Designing a minibinder against a DUF4352 domain

The surface our binder covered was a patch of beta strand and adjoining loop, with a phenylalanine, several valines and some accessible backbone. It belonged to a DUF4352 domain-containing protein from Candidatus Glassbacteria.

Here is that target: MKYFWMRYCWLVVFCLATAANVFSADSVEKKGSFGVVVRENFVKFSYVLTYLGNGYKEDHIAFQLDFDNSKGYDISNEIDETETILKDGRNNTIQGKVERKTASSSILVFPVEKTDDLKGQARLYTRIMGYKLKQTFKI

We began with a helical minibinder of 65 residues: MSERVRELKEGIRRLLEILERYKDSNPRAREVYEIAADIRENSDSEKVLLEAYESLRAYVERLQQ

Co-folded model of the target and the binder:
Amino acid sequence: MKYFWMRYCWLVVFCLATAANVFSADSVEKKGSFGVVVRENFVKFSYVLTYLGNGYKEDHIAFQLDFDNSKGYDISNEIDETETILKDGRNNTIQGKVERKTASSSILVFPVEKTDDLKGQARLYTRIMGYKLKQTFKI
Amino acid sequence: MSERVRELKEGIRRLLEILERYKDSNPRAREVYEIAADIRENSDSEKVLLEAYESLRAYVERLQQ
């Protein structure tokens, strides 16, 4: 039997449940939309914000911000770098920078050596054409 | 909230009441209505609200012609 074997199975179930939480889609990708006025025209943008971890830039963590490019606007040029910040699980504020890739895609980079230094949570803030964007990642 | 932000939001609200008359028969009017209402509800920026107000006023005036 069996008492040791049941303990072992219980630990395996616990580990799998923990691992499943790490692979949640909500921990990696956030979607949203907002409306603004561009040159006297009312326009709605849809976006995807993707957590890239440490793989984009050494000693940084990064997020990719992608917009629906079907509208032809240069949205990346309208991201307010000074309001692009990250707050960690202890509410510490980290100033970010914006790296424009295309008119509709930018990388937001923050000087954080490791994801674990975020203490389990990253709250991303930025401003785009006056719209305040806030997204929370559990990581 | 500043007095100017409140005044601009009220101005946008009044224009939205007028625009509501068109939104069921004009798909662009419905789209403008929804975007302008979202801006009014979610913005505290005088600059953003002023631009929305002026653009909405111009749009409503064109519809009424």

Every structure was computed, and each change's effect was inferred from the predicted interface rather than measured.

Initially, binder residues V32, I35, A36 and I39 on helix 2, with S55 and L56 on helix 3, gathered around the target's F42, while binder R28 hydrogen-bonded to its backbone. Each design was made from the best so far, which I'll call the baseline.

Basically, I39->G pushed predicted binding sharply downward. This helix 2 isoleucine had rested against target G35, V36 and F42, and without it no reliable complex emerged. Glycine probably cost both hydrophobic packing and helix stability.

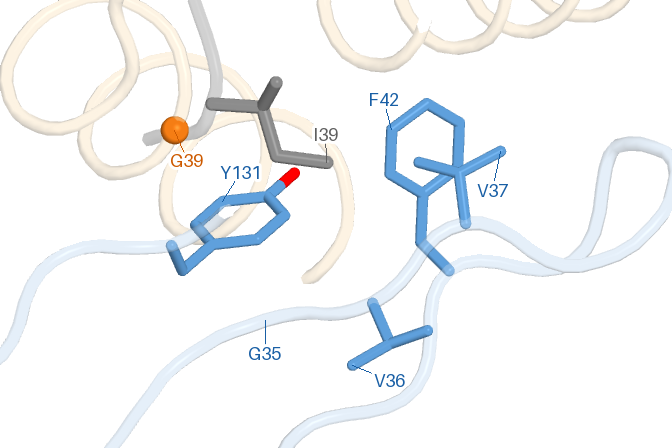
I39->G near target G35, V36 and F42, with the old side chain gray, the new one orange and target residues blue. Here and below, any dashes link polar atoms that lie close in one sampled model; the text follows the consensus of the predictions, so the two can differ.

If I had to sum up the prediction for V48->Q in a word, it'd be better. On helix 3, valine had only grazed target M129 and G130, whereas glutamine settled against G130, perhaps helped by its longer reach. Although binder I39 lost target G35 and binder E51 lost target V37, this became the baseline.

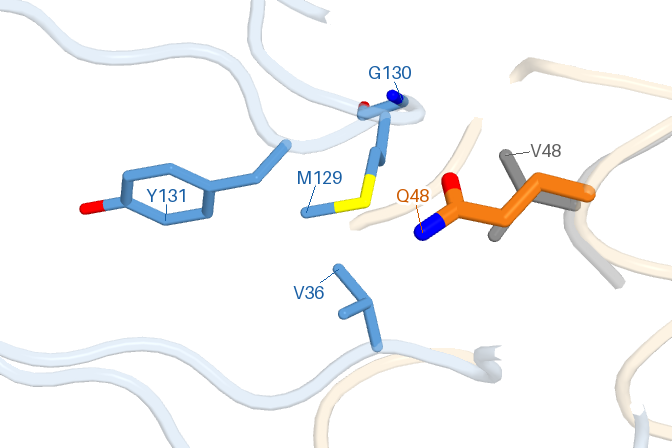
V48->Q beside target M129 and G130.

The binder was next changed by V32->I and R40->Y, on helix 2. What followed for predicted binding was severe impairment. Valine had touched target F42, while arginine had no steady partner. With no trustworthy arrangement to inspect, I couldn't assign a cause.

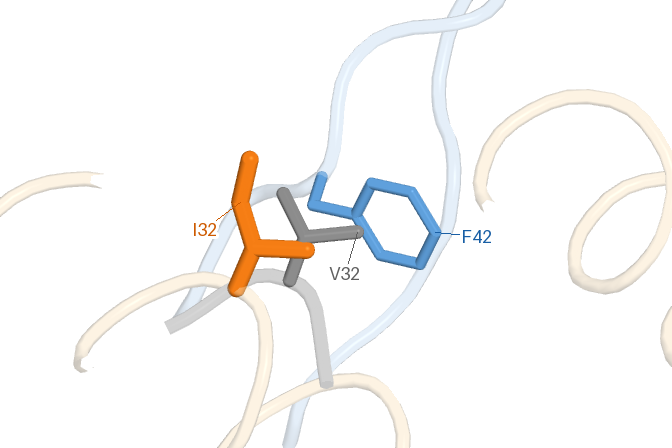
V32->I beside target F42.

Against the baseline, A36->N with E51->R likely lost heavily on binding, and the binder could not be placed confidently. Alanine had sat against target F42, and glutamate had brushed target V37. A larger, polar asparagine may have suited the aromatic ring poorly, though its effect wasn't isolated.

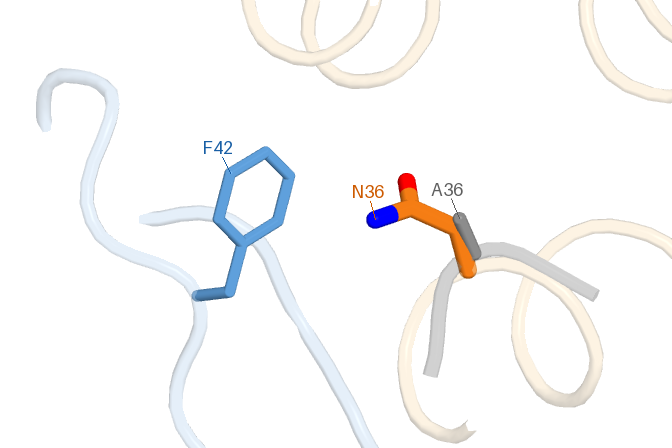
A36->N next to target F42.

When Q48->S was introduced, binding was predicted to stay about the same. Serine traded packing on target G130 for a hydrogen bond to the target's M129 backbone. Binder D38 gained a bond to the target's G35 backbone, and binder I39 and E51 recovered their lost contacts. These additions brought no clear benefit, so glutamine stayed.

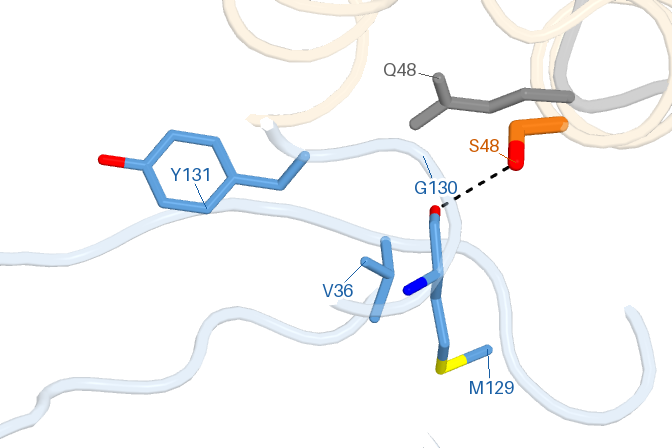
Q48->S near target M129 and G130.

Basically, E51->N with L56->P drove modelled binding far downward, leaving no dependable complex. Leucine had contacted target F42, and proline, lacking a backbone amide hydrogen, may have disrupted helix 3. The asparagine's part couldn't be separated here.

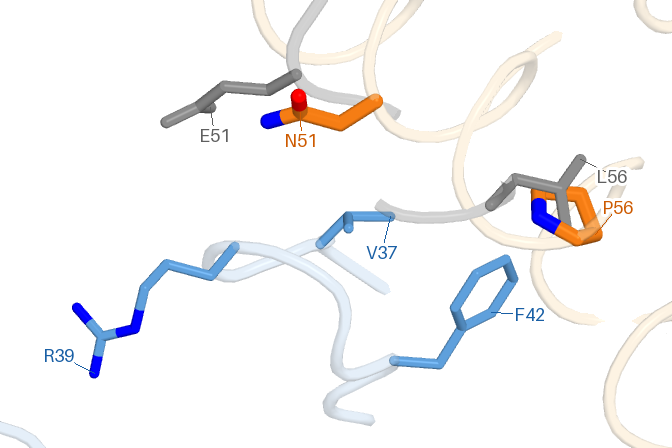
E51->N and L56->P with target V37, R39 and F42.

In a word, the forecast for E51->R with L56->M was worse. Arginine lay more fully against target V37 than glutamate had, and methionine kept leucine's contact with target F42, so the contacts didn't explain the decline.

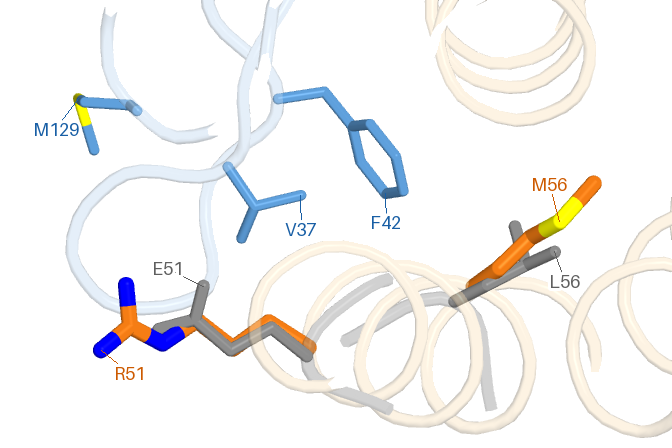
E51->R and L56->M near target V37 and F42.

Helix 3 was then changed by A52->I and S55->H. What followed was a large impairment in predicted binding, with no convincing placement. Alanine had skimmed target V37 and F42, and serine had met target E40 and F42. The bulkier pair may have crowded that surface.

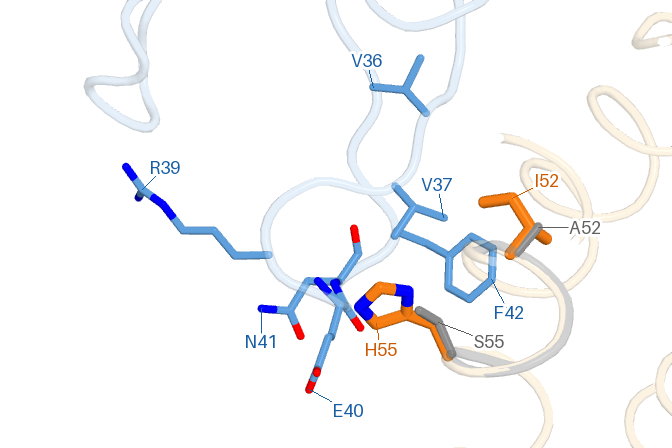
A52->I and S55->H laid onto the earlier design's pose, with target V37, E40 and F42.

Against the baseline, S43->N with E51->N likely won on binding by a wide margin. In the binder's loop, serine had made no steady contact, but asparagine hydrogen-bonded to the target's M129 backbone and leaned on G130. An amide is well suited to pairing with exposed backbone. On helix 3, N51 made fuller contact with target V37.

Elsewhere, binder D38 bonded to the target's G35 backbone, binder I39 regained that glycine, and binder N42 met target Y131, while binder R28 lost its hydrogen bond. Both changes were carried forward, sharing the credit.

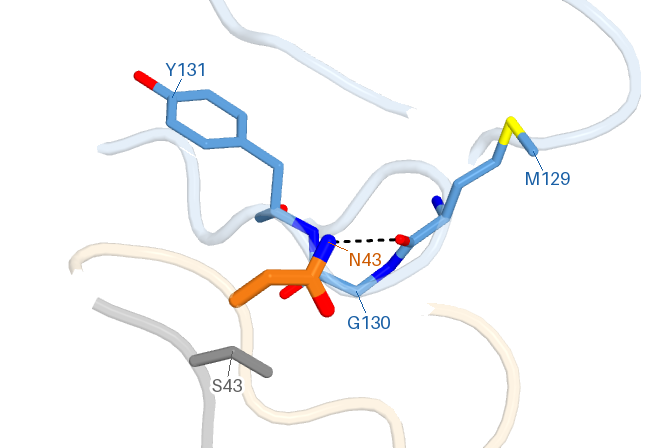
S43->N beside target M129, G130 and Y131.

When A36->I and D38->Q entered helix 2, binding was expected to weaken. Isoleucine still touched target F42, and glutamine kept the bond to target G35 while adding F34. However, binder I39 and L56 lost target F42, and binder I35 lost target K44. The larger isoleucine may have displaced its neighbours.

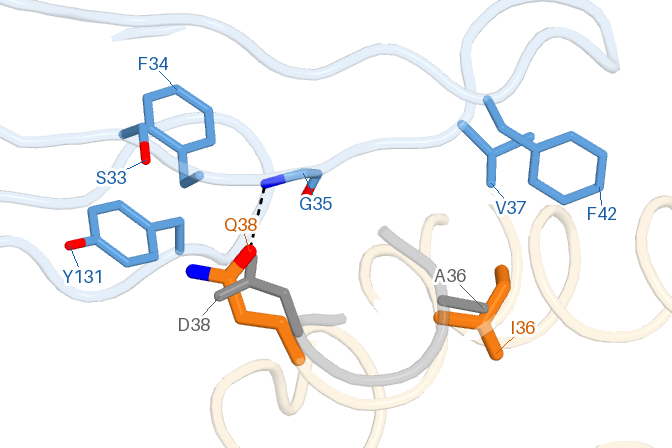
A36->I and D38->Q with target F34, G35 and F42.

Basically, Q48->L with L56->H sent predicted binding steeply downward, and no reliable arrangement appeared. In this baseline, glutamine lay against target V36 and M129 and hydrogen-bonded to the V37 backbone, a bond leucine's side chain couldn't make. Histidine also put a more polar group where binder L56 had met target F42. Either could have mattered.

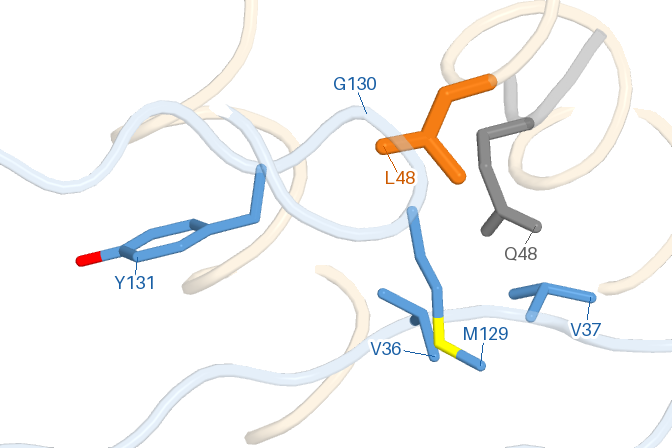
Q48->L near target V36, V37 and M129.

My word for the computed effect of I35->V with A52->L would be worse. The shorter valine kept target G35, F42 and V43 but lost K44. Leucine pressed on target V37 and F42 more than alanine had, yet binder A36 and I39 lost that ring, and binder Q48 lost target V36. Added bulk possibly propped the surfaces apart.

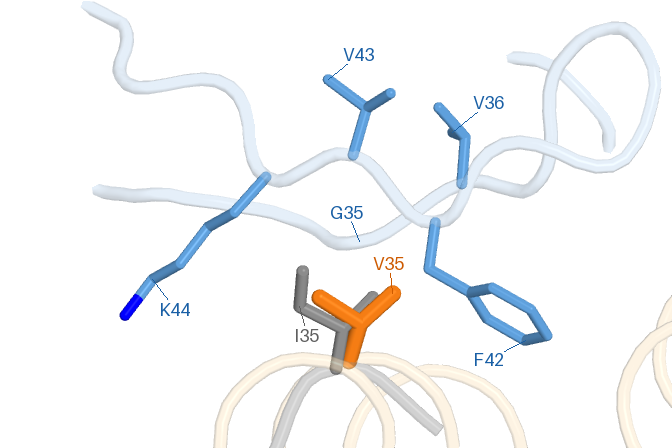
I35->V among target G35, F42, V43 and K44.

The binder was changed by A52->F alone. What followed for modelled binding was drastic impairment, with no credible placement. Alanine's light touch on target V37 and F42 probably marked a space too tight for a ring.

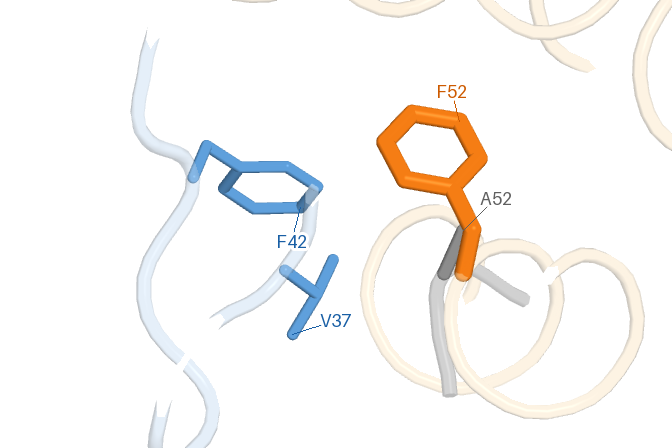
A52->F beside target V37 and F42.

Against the baseline, D44->E with Q48->I likely lost badly on binding. The loop aspartate had formed salt bridges with target R127 and K132, but glutamate held neither, suggesting that geometry mattered as well as charge. Isoleucine gave up glutamine's contacts and merely brushed target G130. Binder D38 and N43 also lost their bonds to target backbone, although binder R28 regained its own.

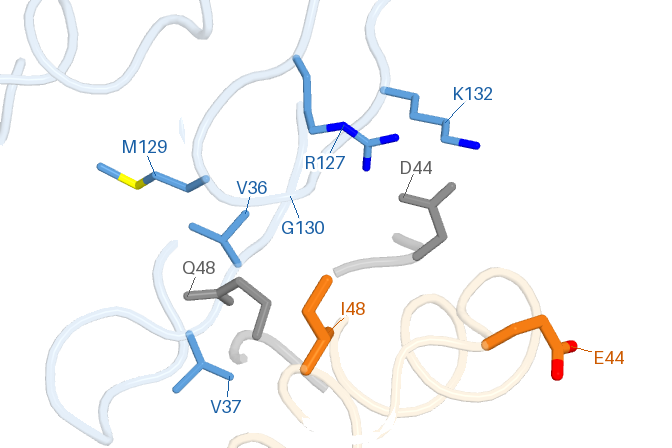
D44->E and Q48->I with target V37, R127, G130 and K132.

When V32->I was introduced alone, predicted binding stayed about level, and the baseline kept valine. Both side chains rested on target F42. That cast suspicion on R40->Y in the earlier pairing, though the baseline had since changed.

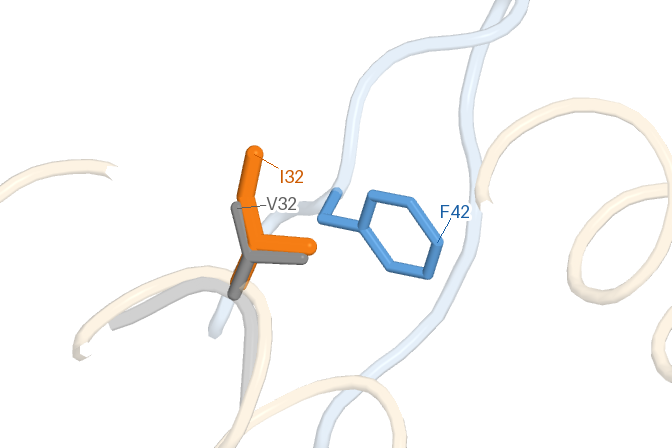
V32->I next to target F42.

Basically, N43->I pushed computed binding downward. Isoleucine kept contact with target G130 but couldn't hydrogen-bond to M129. Binder Q48 also lost target V36 and its bond to V37, while binder R28's bond returned. This single change suggested that the loop's amide helped organize its surroundings.

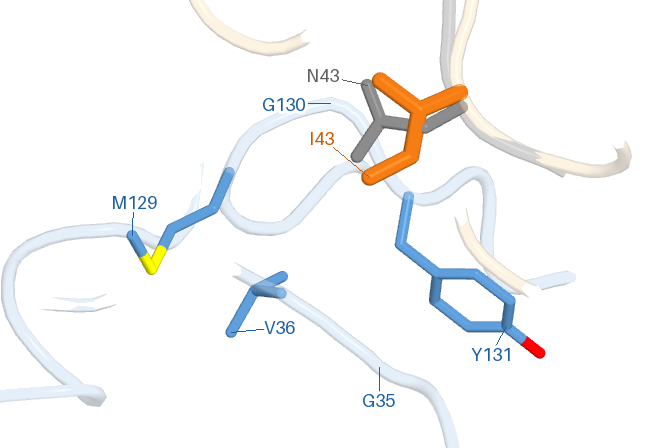
N43->I near target V36, M129 and G130.

Summed up in a word, R28->Q with L56->K was predicted to be worse. Glutamine lost arginine's faint contact with target F42, and lysine stayed against that ring. Despite some gains nearby, binder V32 lost target F42 and binder I35 lost target G35 and V43. A charge at this hydrophobic patch may have shifted the packing.

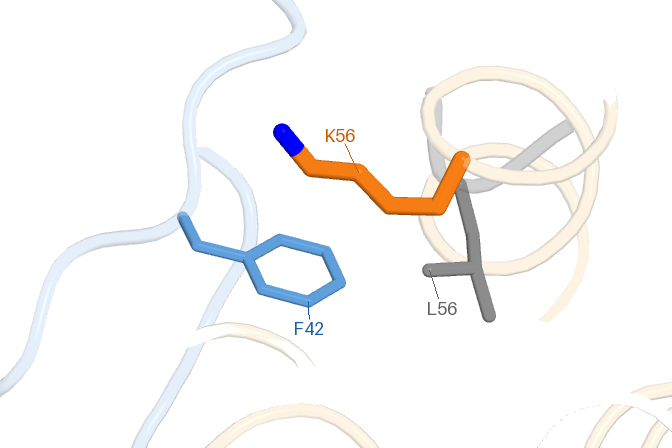
L56->K beside target F42.

Another design was changed by I39->T and D44->E. What followed was severe impairment of expected binding, without a dependable complex. Threonine offered less hydrophobic surface to target G35, V36 and F42, and glutamate may again have disturbed the salt bridges.

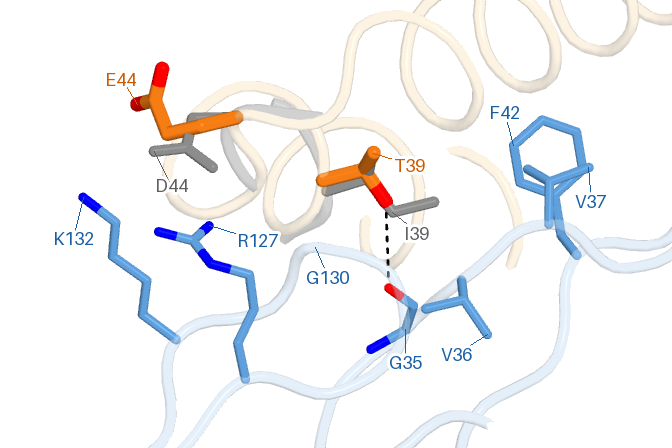
I39->T and D44->E with target V36, F42, R127 and K132.

Against the baseline, R28->I with S55->I likely won on binding, and both were kept. Binder I28 had no steady partner, while I55 added target V37 to serine's contacts with E40 and F42, plausibly extending the hydrophobic packing. Binder D44 gained a backbone-to-backbone bond with target G130, and binder D38 reached target F34. Binder Q48 exchanged packing on target M129 for V37, and binder L56 left target F42.

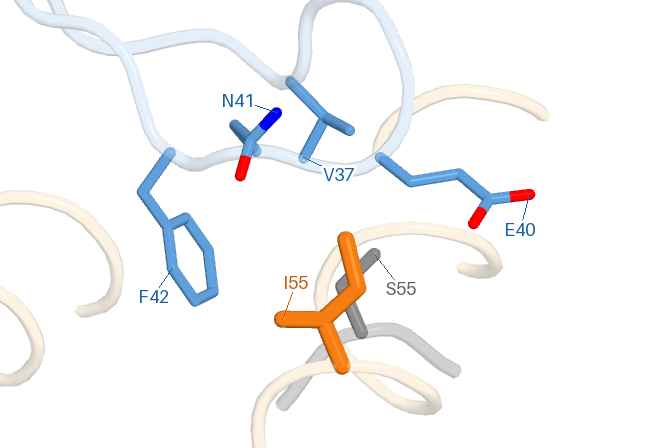
S55->I beside target V37, E40 and F42.

That design was the best overall, carrying R28->I, S43->N, V48->Q, E51->N and S55->I. It was predicted to bind far better than the start, with a confidently modelled interface.

Its sequence was: MSERVRELKEGIRRLLEILERYKDSNPIAREVYEIAADIRENNDSEKQLLNAYEILRAYVERLQQ

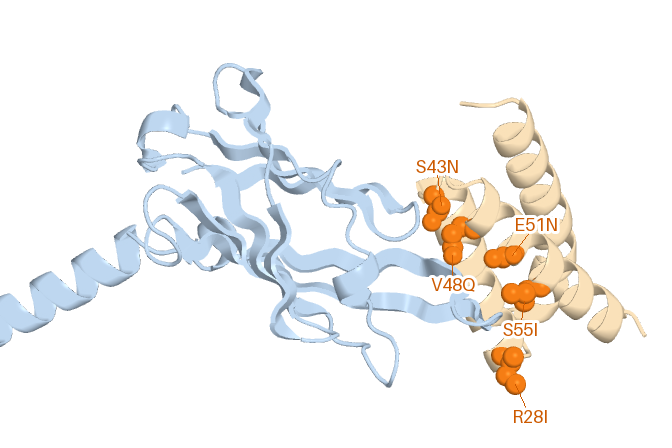
The final complex, with the target pale blue, the binder pale orange and side chains that differ from the start as orange spheres.

So what did this target want? The predictions favored hydrophobic cover around its F42, supplied by binder I35, I39 and I55, valine or isoleucine at 32, and small alanines at 36 and 52. They also favored polar side chains meeting target backbone: binder D38 to target G35, N43 to target M129, and Q48 to target V37, although serine had tied at 48 earlier. Binder N51 rested on target V37, and the short, acidic D44 paired with target R127 and K132.

The clearest things to avoid in the binder were glycine at 39, a large ring at 52 and a hydrophobic replacement for N43. Enlarging A36, lengthening D44, making Q48 hydrophobic again and replacing L56 were also disfavored in the predictions, though each was tried only alongside another change.